# Mutating a nanobody against an alpha fucosidase A-like domain

The target was an alpha fucosidase A-like C-terminal domain-containing protein from Microbacteriaceae, and the binder was a 126-residue nanobody.

Target sequence: MLLGSDDETLTVLPALPSVWARGAVTGLRARGGLVVDRLEWSPGRASLTVRRVPGAEWLVPADGTRLRTPRDAVPRVDGREVSGGLAIGTEPVRVDVEWRD

Starting nanobody: QVQLVESGGGLVQAGGSLRLSCAASGRTFSSFGMGWFRQAQGKEREFVATIYWSGGRTYYTNSVKGRFTISRDDATNTVYLQMNSLKPEDTAIYYCAAASAIPLDEYDDASWYNYWGQGTQVTVSS

Here is the predicted structure of the unmutated complex.
């Protein structure tokens, strides 16, 4: 499973097989009208572009979207660490995650 | 790209009211959370108010709560700041700003706002 989601959470690479050390996928759908246009990964890192589909703005959760990551690494959005909920609009934002195995 | 243009500033006596407007061109407001910031002469820019996407969740700095109201009309790509019971301390250049994403505990941090207008002067005389 490359992406998990529920109403308030987006989980990056929850069950990546060890034989898939690097890869990319496009067009992943998540709950609440979220779309990950591209998810890329390599050993110890992942990058994704996430947005809410136009017309789904009313689905922004009250506490935003919590990003869950491998090893609970703190994600960066536009280069800045985000440890709480993120309110995501329809413009794409880039999320980067780095962790150590 | 989005361009933001503020209007509605001016000179007003203490206790008076003004309504600021911010019009967007290029993209629809529904794509952004919208905020107002202000900068008094000799001071750093400070947060005033923000309104999230559809659904209208709003946040205000403490000094303006109960006096200022932020609102948005996505059909006209306009965000408003209704300022009542104005005080000389409210004198500043007021800036409209737009954000593609906002962490919920950092809505008052200007660095999350991607686009900015050029500002409109509000002067409150005693």

All structures and binding effects described here were computed, not measured. Numbering is sequential along each chain, without an antibody scheme.

The starting design laid CDR3 along the target's G85–G89 stretch, forming backbone hydrogen bonds from binder S100, I102 and L104. Binder E106, D109, S111 and W112 surrounded target R80. CDR1 met target E57, T90 and E91, while CDR2 touched target E57, A62 and A87–G89. Each round mutated the best design so far, called the parent.

Round 1. R57→P/D109→N replaced a CDR2 arginine hydrogen-bonded to the backbone of target A62 and a CDR3 aspartate salt-bridged to target R80. The variant was predicted to bind about as tightly as the parent, which was kept. P57 made no steady contact and N109 only grazed R80, suggesting that neither original interaction was essential.

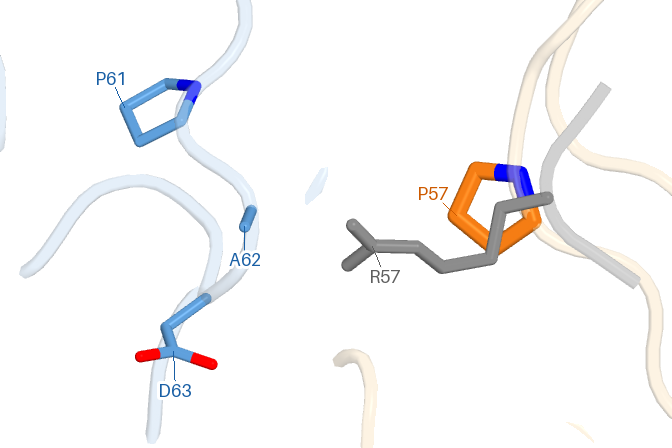
R57→P near target P61, A62 and D63, with the old side chain gray, the new one orange and target residues blue. Only one of the repeated predictions is pictured each time, with dashes for its possible hydrogen bonds; a bond that most other predictions lack is treated as absent in the text.

Round 2. S54→M/R57→V changed the same arginine and a CDR2 serine that brushed target E57 and W58. Predicted affinity held level, and the parent stayed. M54 skimmed target E57 and V57 skimmed A62, as might be expected of tolerant positions at the interface's edge.

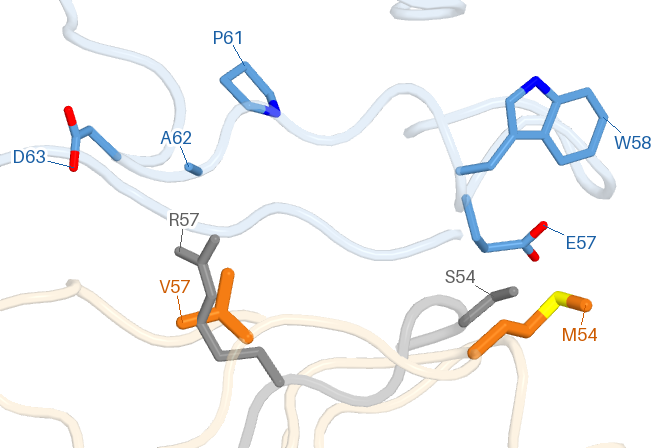
S54→M/R57→V near target E57, W58 and A62.

Round 3. S54→Q/A101→Q put glutamine at that serine and at a CDR3 alanine resting on target L86. Modelled binding was about as strong as in the parent, which was retained. Q54 had no lasting contact, while Q101 touched target V77, L86 and A87 and hydrogen-bonded to the A87 backbone. Binder S100 and I102 lost their backbone bonds, possibly cancelling that gain.

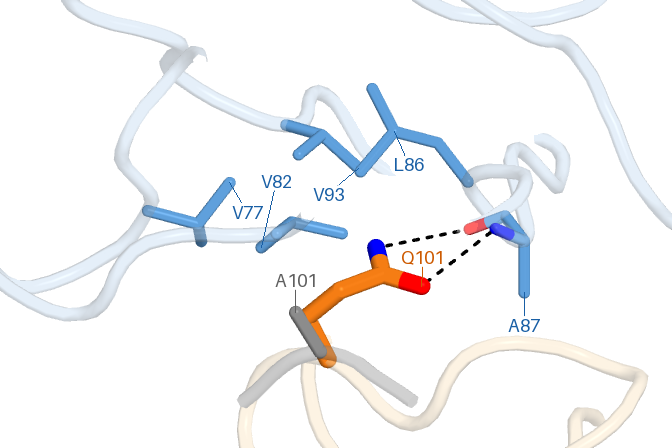
A101→Q near target V77, L86 and A87, with the old binder overlaid on the new pose.

Round 4. F32→R/S54→V exchanged a CDR1 phenylalanine lying against target E91, along with the peripheral serine. The predicted hold was looser, and the variant was dropped. No reliable pose emerged to explain why, but adding a positive charge near E91 was evidently not enough to help.

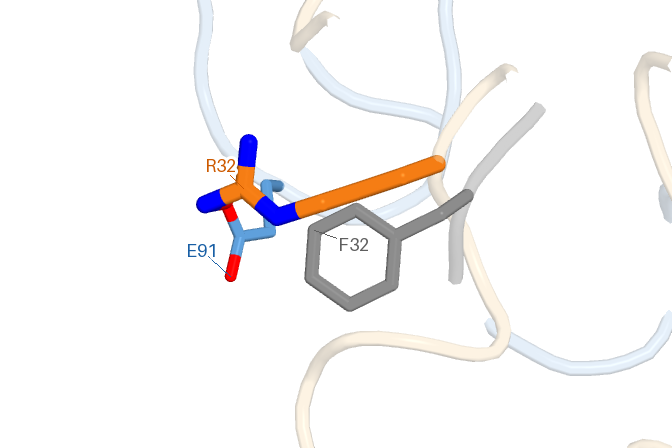
F32→R beside target E91.

Round 5. S54→N/W112→N altered that serine and the CDR3 tryptophan covering target V77, R80 and V82. In the model, the pair appeared to compromise binding and was discarded. The complex could not be placed with confidence, though a small polar amide would plausibly be a poor substitute for a broad ring.

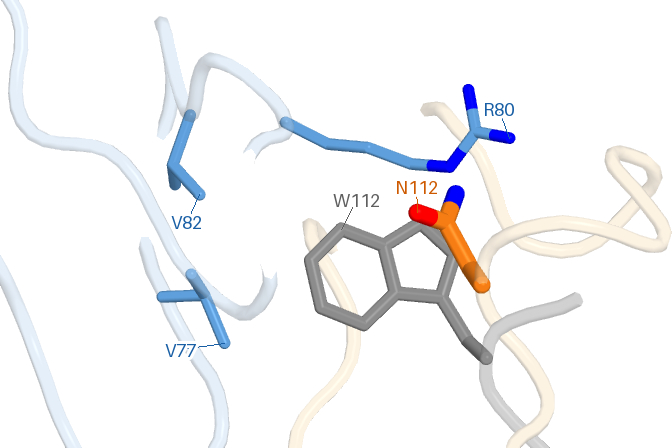
W112→N near target V77, R80 and V82.

Round 6. S31→V/W53→I replaced a CDR1 serine hydrogen-bonded to target T90 and a CDR2 tryptophan spanning target E57 and A87–G89. The mutations weakened predicted binding and were not kept. The new pose was uncertain, but losing the hydroxyl, the wide aromatic surface or both may have mattered.

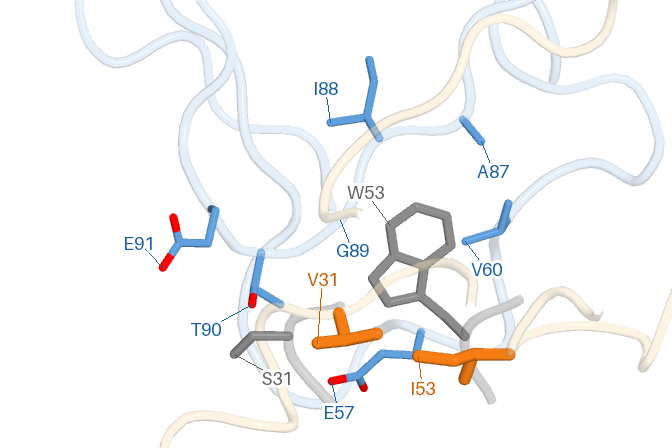
S31→V/W53→I near target E57, A87, G89 and T90.

Round 7. S54→N/R57→K revisited the CDR2 residues beside target E57, W58 and A62. This variant was expected to bind about as tightly as the parent, which remained. N54 settled against target E57 while K57 only brushed A62 and D63, again suggesting that the arginine's hydrogen bond was dispensable.

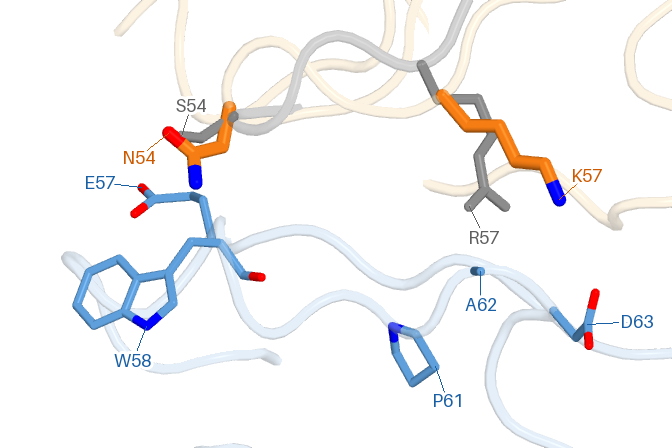
S54→N/R57→K near target E57, W58, A62 and D63.

Round 8. W53→T/S100→L changed the tryptophan over target A87–G89 and a CDR3 serine that touched target E91 and paired its backbone with G89. Computed affinity diminished, so the parent stood. There was no dependable pose to inspect. Both variants lacking W53 had now fared worse, although each carried a second mutation.

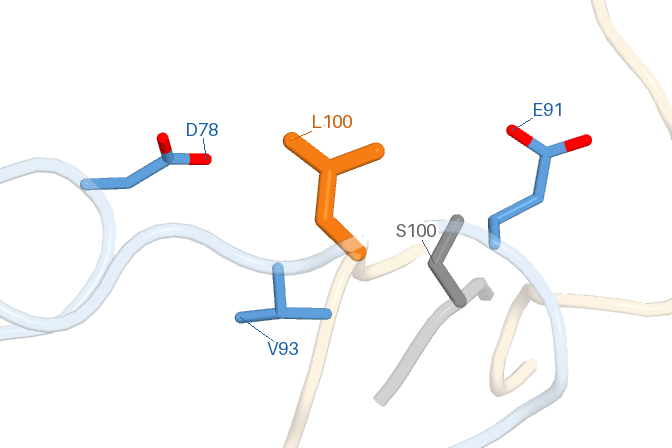
S100→L near target D78, E91 and V93.

Round 9. S54→N/S100→R replaced two serines, one brushing target E57 and W58, the other meeting target G89 and E91. Predicted binding was stronger, and this variant became the parent. R100 kept the old contacts, adding a salt bridge to target D78 and a hydrogen bond to the P92 backbone, while N54 leaned on target W58. A long cation probably suited this acidic patch, although its effect was not isolated from that of N54.

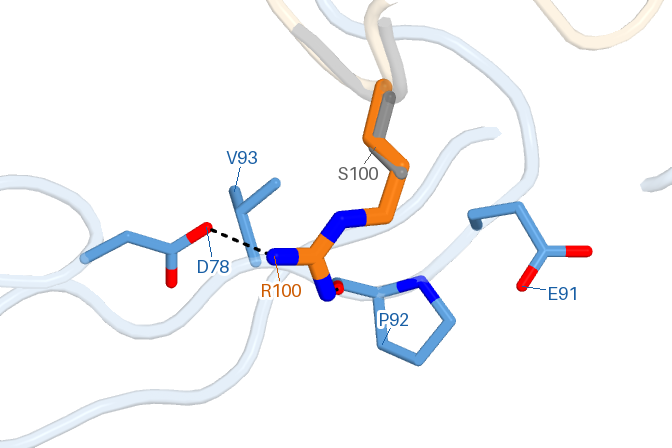
S100→R near target D78, E91 and P92.

Round 10. R100→L/L104→V/E106→Y changed three CDR3 residues: the arginine bridging to target D78, a leucine meeting target D63 and G85, and a glutamate paired with target R80. The modelled hold loosened, and the parent was kept. V104 preserved the backbone bond to G85, but L100 and Y106 formed no salt bridges, and binder D109 also lost its bridge to R80. Reduced charge pairing was a likely cause.

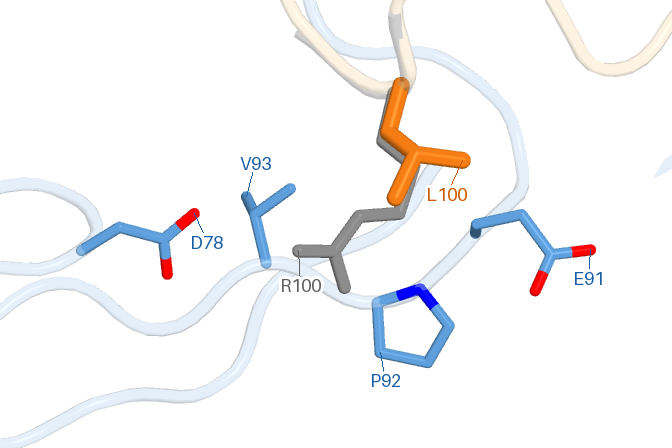
R100→L near target D78, E91 and P92.

Round 11. R27→K/S111→E swapped a CDR1 arginine salt-bridged to target E91 and a CDR3 serine hydrogen-bonded to target R80. The pair appeared to boost predicted binding and was carried forward. K27 kept the bridge and also packed against E91, while E111 became a third acidic partner for R80. That extra charge pairing plausibly helped, though the lysine may have contributed too.

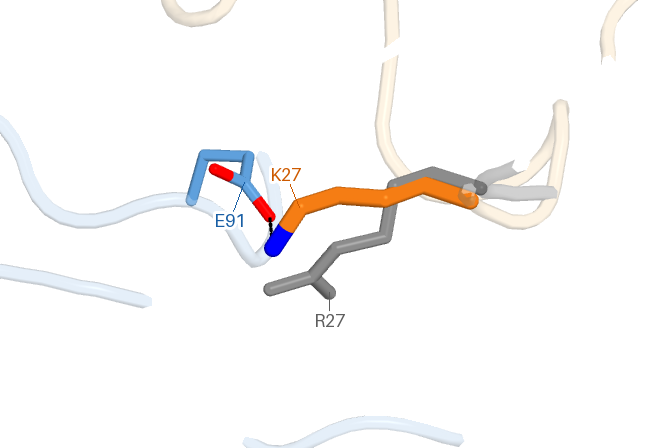
R27→K beside target E91.

Round 12. S31→T/I102→L altered the serine hydrogen-bonded to target T90 and a CDR3 isoleucine whose backbone paired with target A87. This left computed binding essentially unchanged, and the parent stayed. T31 traded the hydrogen bond for packing on T90. L102 kept the backbone bond, which requires no particular side chain.

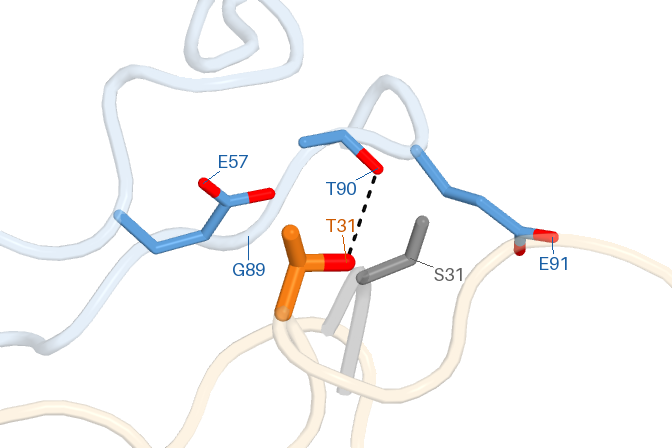
S31→T near target T90 and E91.

Round 13. A101→Y/I102→Y/L104→I reworked the CDR3 segment in which A101 touched target L86 and I88, I102 paired with A87, and L104 met D63, G64 and G85. The variant was predicted to bind more tightly and became the parent. Y101 lay across target V77, D78, P92 and V93, hydrogen-bonding to D78. Y102 added packing on A87, I104 kept the G85 backbone bond, and binder Y52 gained target V60 and P61. The broader coverage apparently outweighed several losses, including binder R100's bonds to D78 and G89, but no single mutation could be credited.

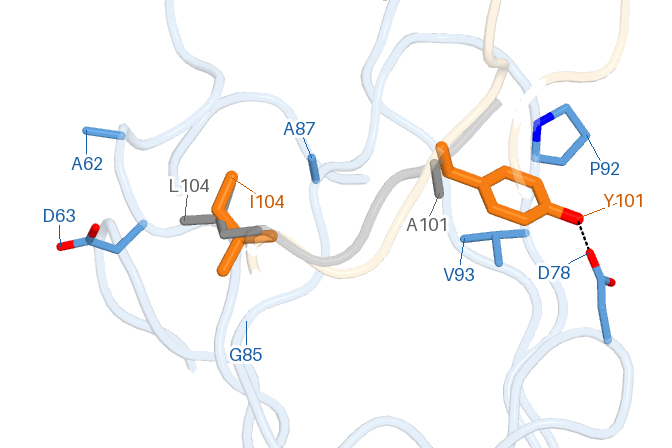
A101→Y/L104→I near target D63, D78, G85, P92 and V93.

Round 14. N54→R/I104→Y/W112→I replaced the asparagine on target W58, the isoleucine on target D63 and G85, and the tryptophan now covering target V77, D78 and R80. Predicted affinity fell sharply, and the variant was rejected. Y104 preserved its predecessor's contacts, but R54 found no steady partner and I112 reached only R80. Binder S30 and Y52 each lost a hydrogen bond as well. The smaller side chain at 112 was one likely contributor.

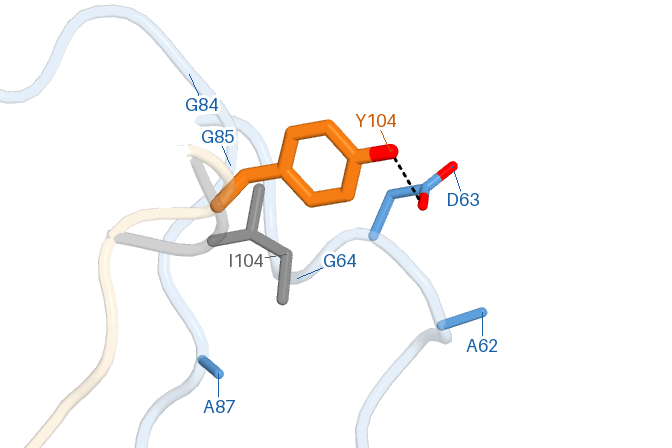
I104→Y near target D63, G64 and G85.

Round 15. Y102→W/I104→G changed two residues that both packed and paired backbones with the target, at A87 and G85 respectively. Modelled binding was far weaker than in the parent, which stayed. Without a trustworthy pose, the cause remained open: tryptophan may have crowded the interface, or glycine may have removed packing and made the loop too flexible.

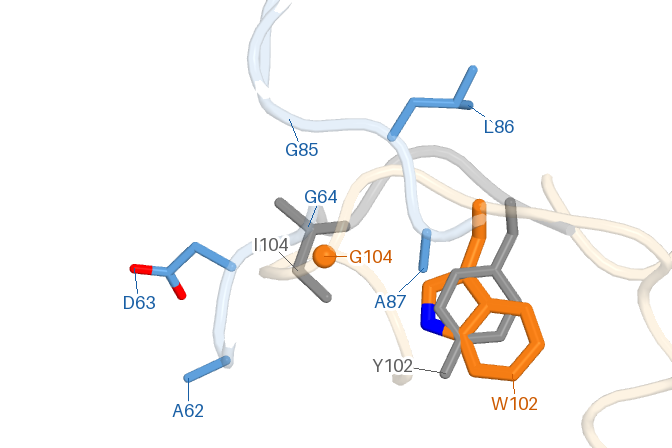
Y102→W/I104→G near target D63, G85 and A87.

Round 16. K27→R/W112→F exchanged the lysine bridging to target E91 and the tryptophan over target V77, D78 and R80. The predicted hold was much looser, and the parent was retained. R27 reproduced the lysine's contacts, whereas F112 touched only R80 and binder Y101 lost target P92. Binder R100 regained its earlier bonds without rescuing the design. The smaller ring was the likelier cause, although it was not tested alone.

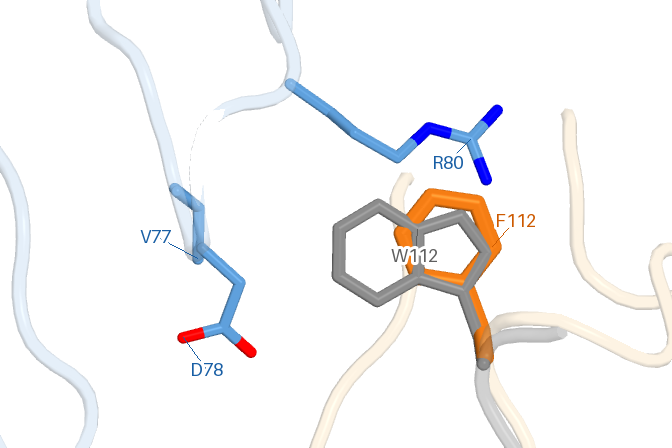
W112→F near target V77, D78 and R80.

The best design came from round 13 and carried R27→K/S54→N/S100→R/A101→Y/I102→Y/L104→I/S111→E. It was predicted to bind far better than the start, with a confidently modelled interface.

Final nanobody: QVQLVESGGGLVQAGGSLRLSCAASGKTFSSFGMGWFRQAQGKEREFVATIYWNGGRTYYTNSVKGRFTISRDDATNTVYLQMNSLKPEDTAIYYCAAARYYPIDEYDDAEWYNYWGQGTQVTVSS

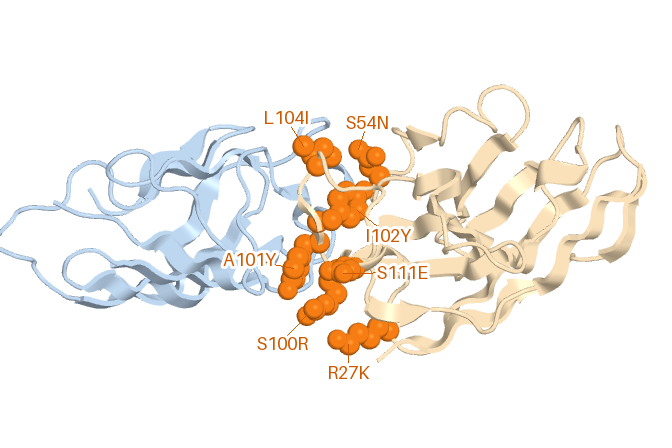
The final complex, with the target pale blue, the binder pale orange and side chains that differ from the start as orange spheres.

The predictions favored a CDR3 whose backbone paired with target G85 and A87, carrying tyrosines at 101 and 102 and a branched hydrophobic residue at 104. They favored tryptophan at binder 112 over target V77, D78 and R80, with acidic side chains at 106, 109 and 111 around R80, although D109 was replaceable early on. Basic residues at binder 27 and 100 suited the region around target E91, while binder Y52 and W53 supplied aromatic cover for target V60 and A87. Binder 54 and 57 accepted varied side chains.

The predictions disfavored variants that shrank binder W53 or W112 (the latter even to phenylalanine), put arginine at 32, stripped several salt bridges, or combined tryptophan at 102 with glycine at 104. Because every round combined mutations, these preferences at individual positions remain inferences.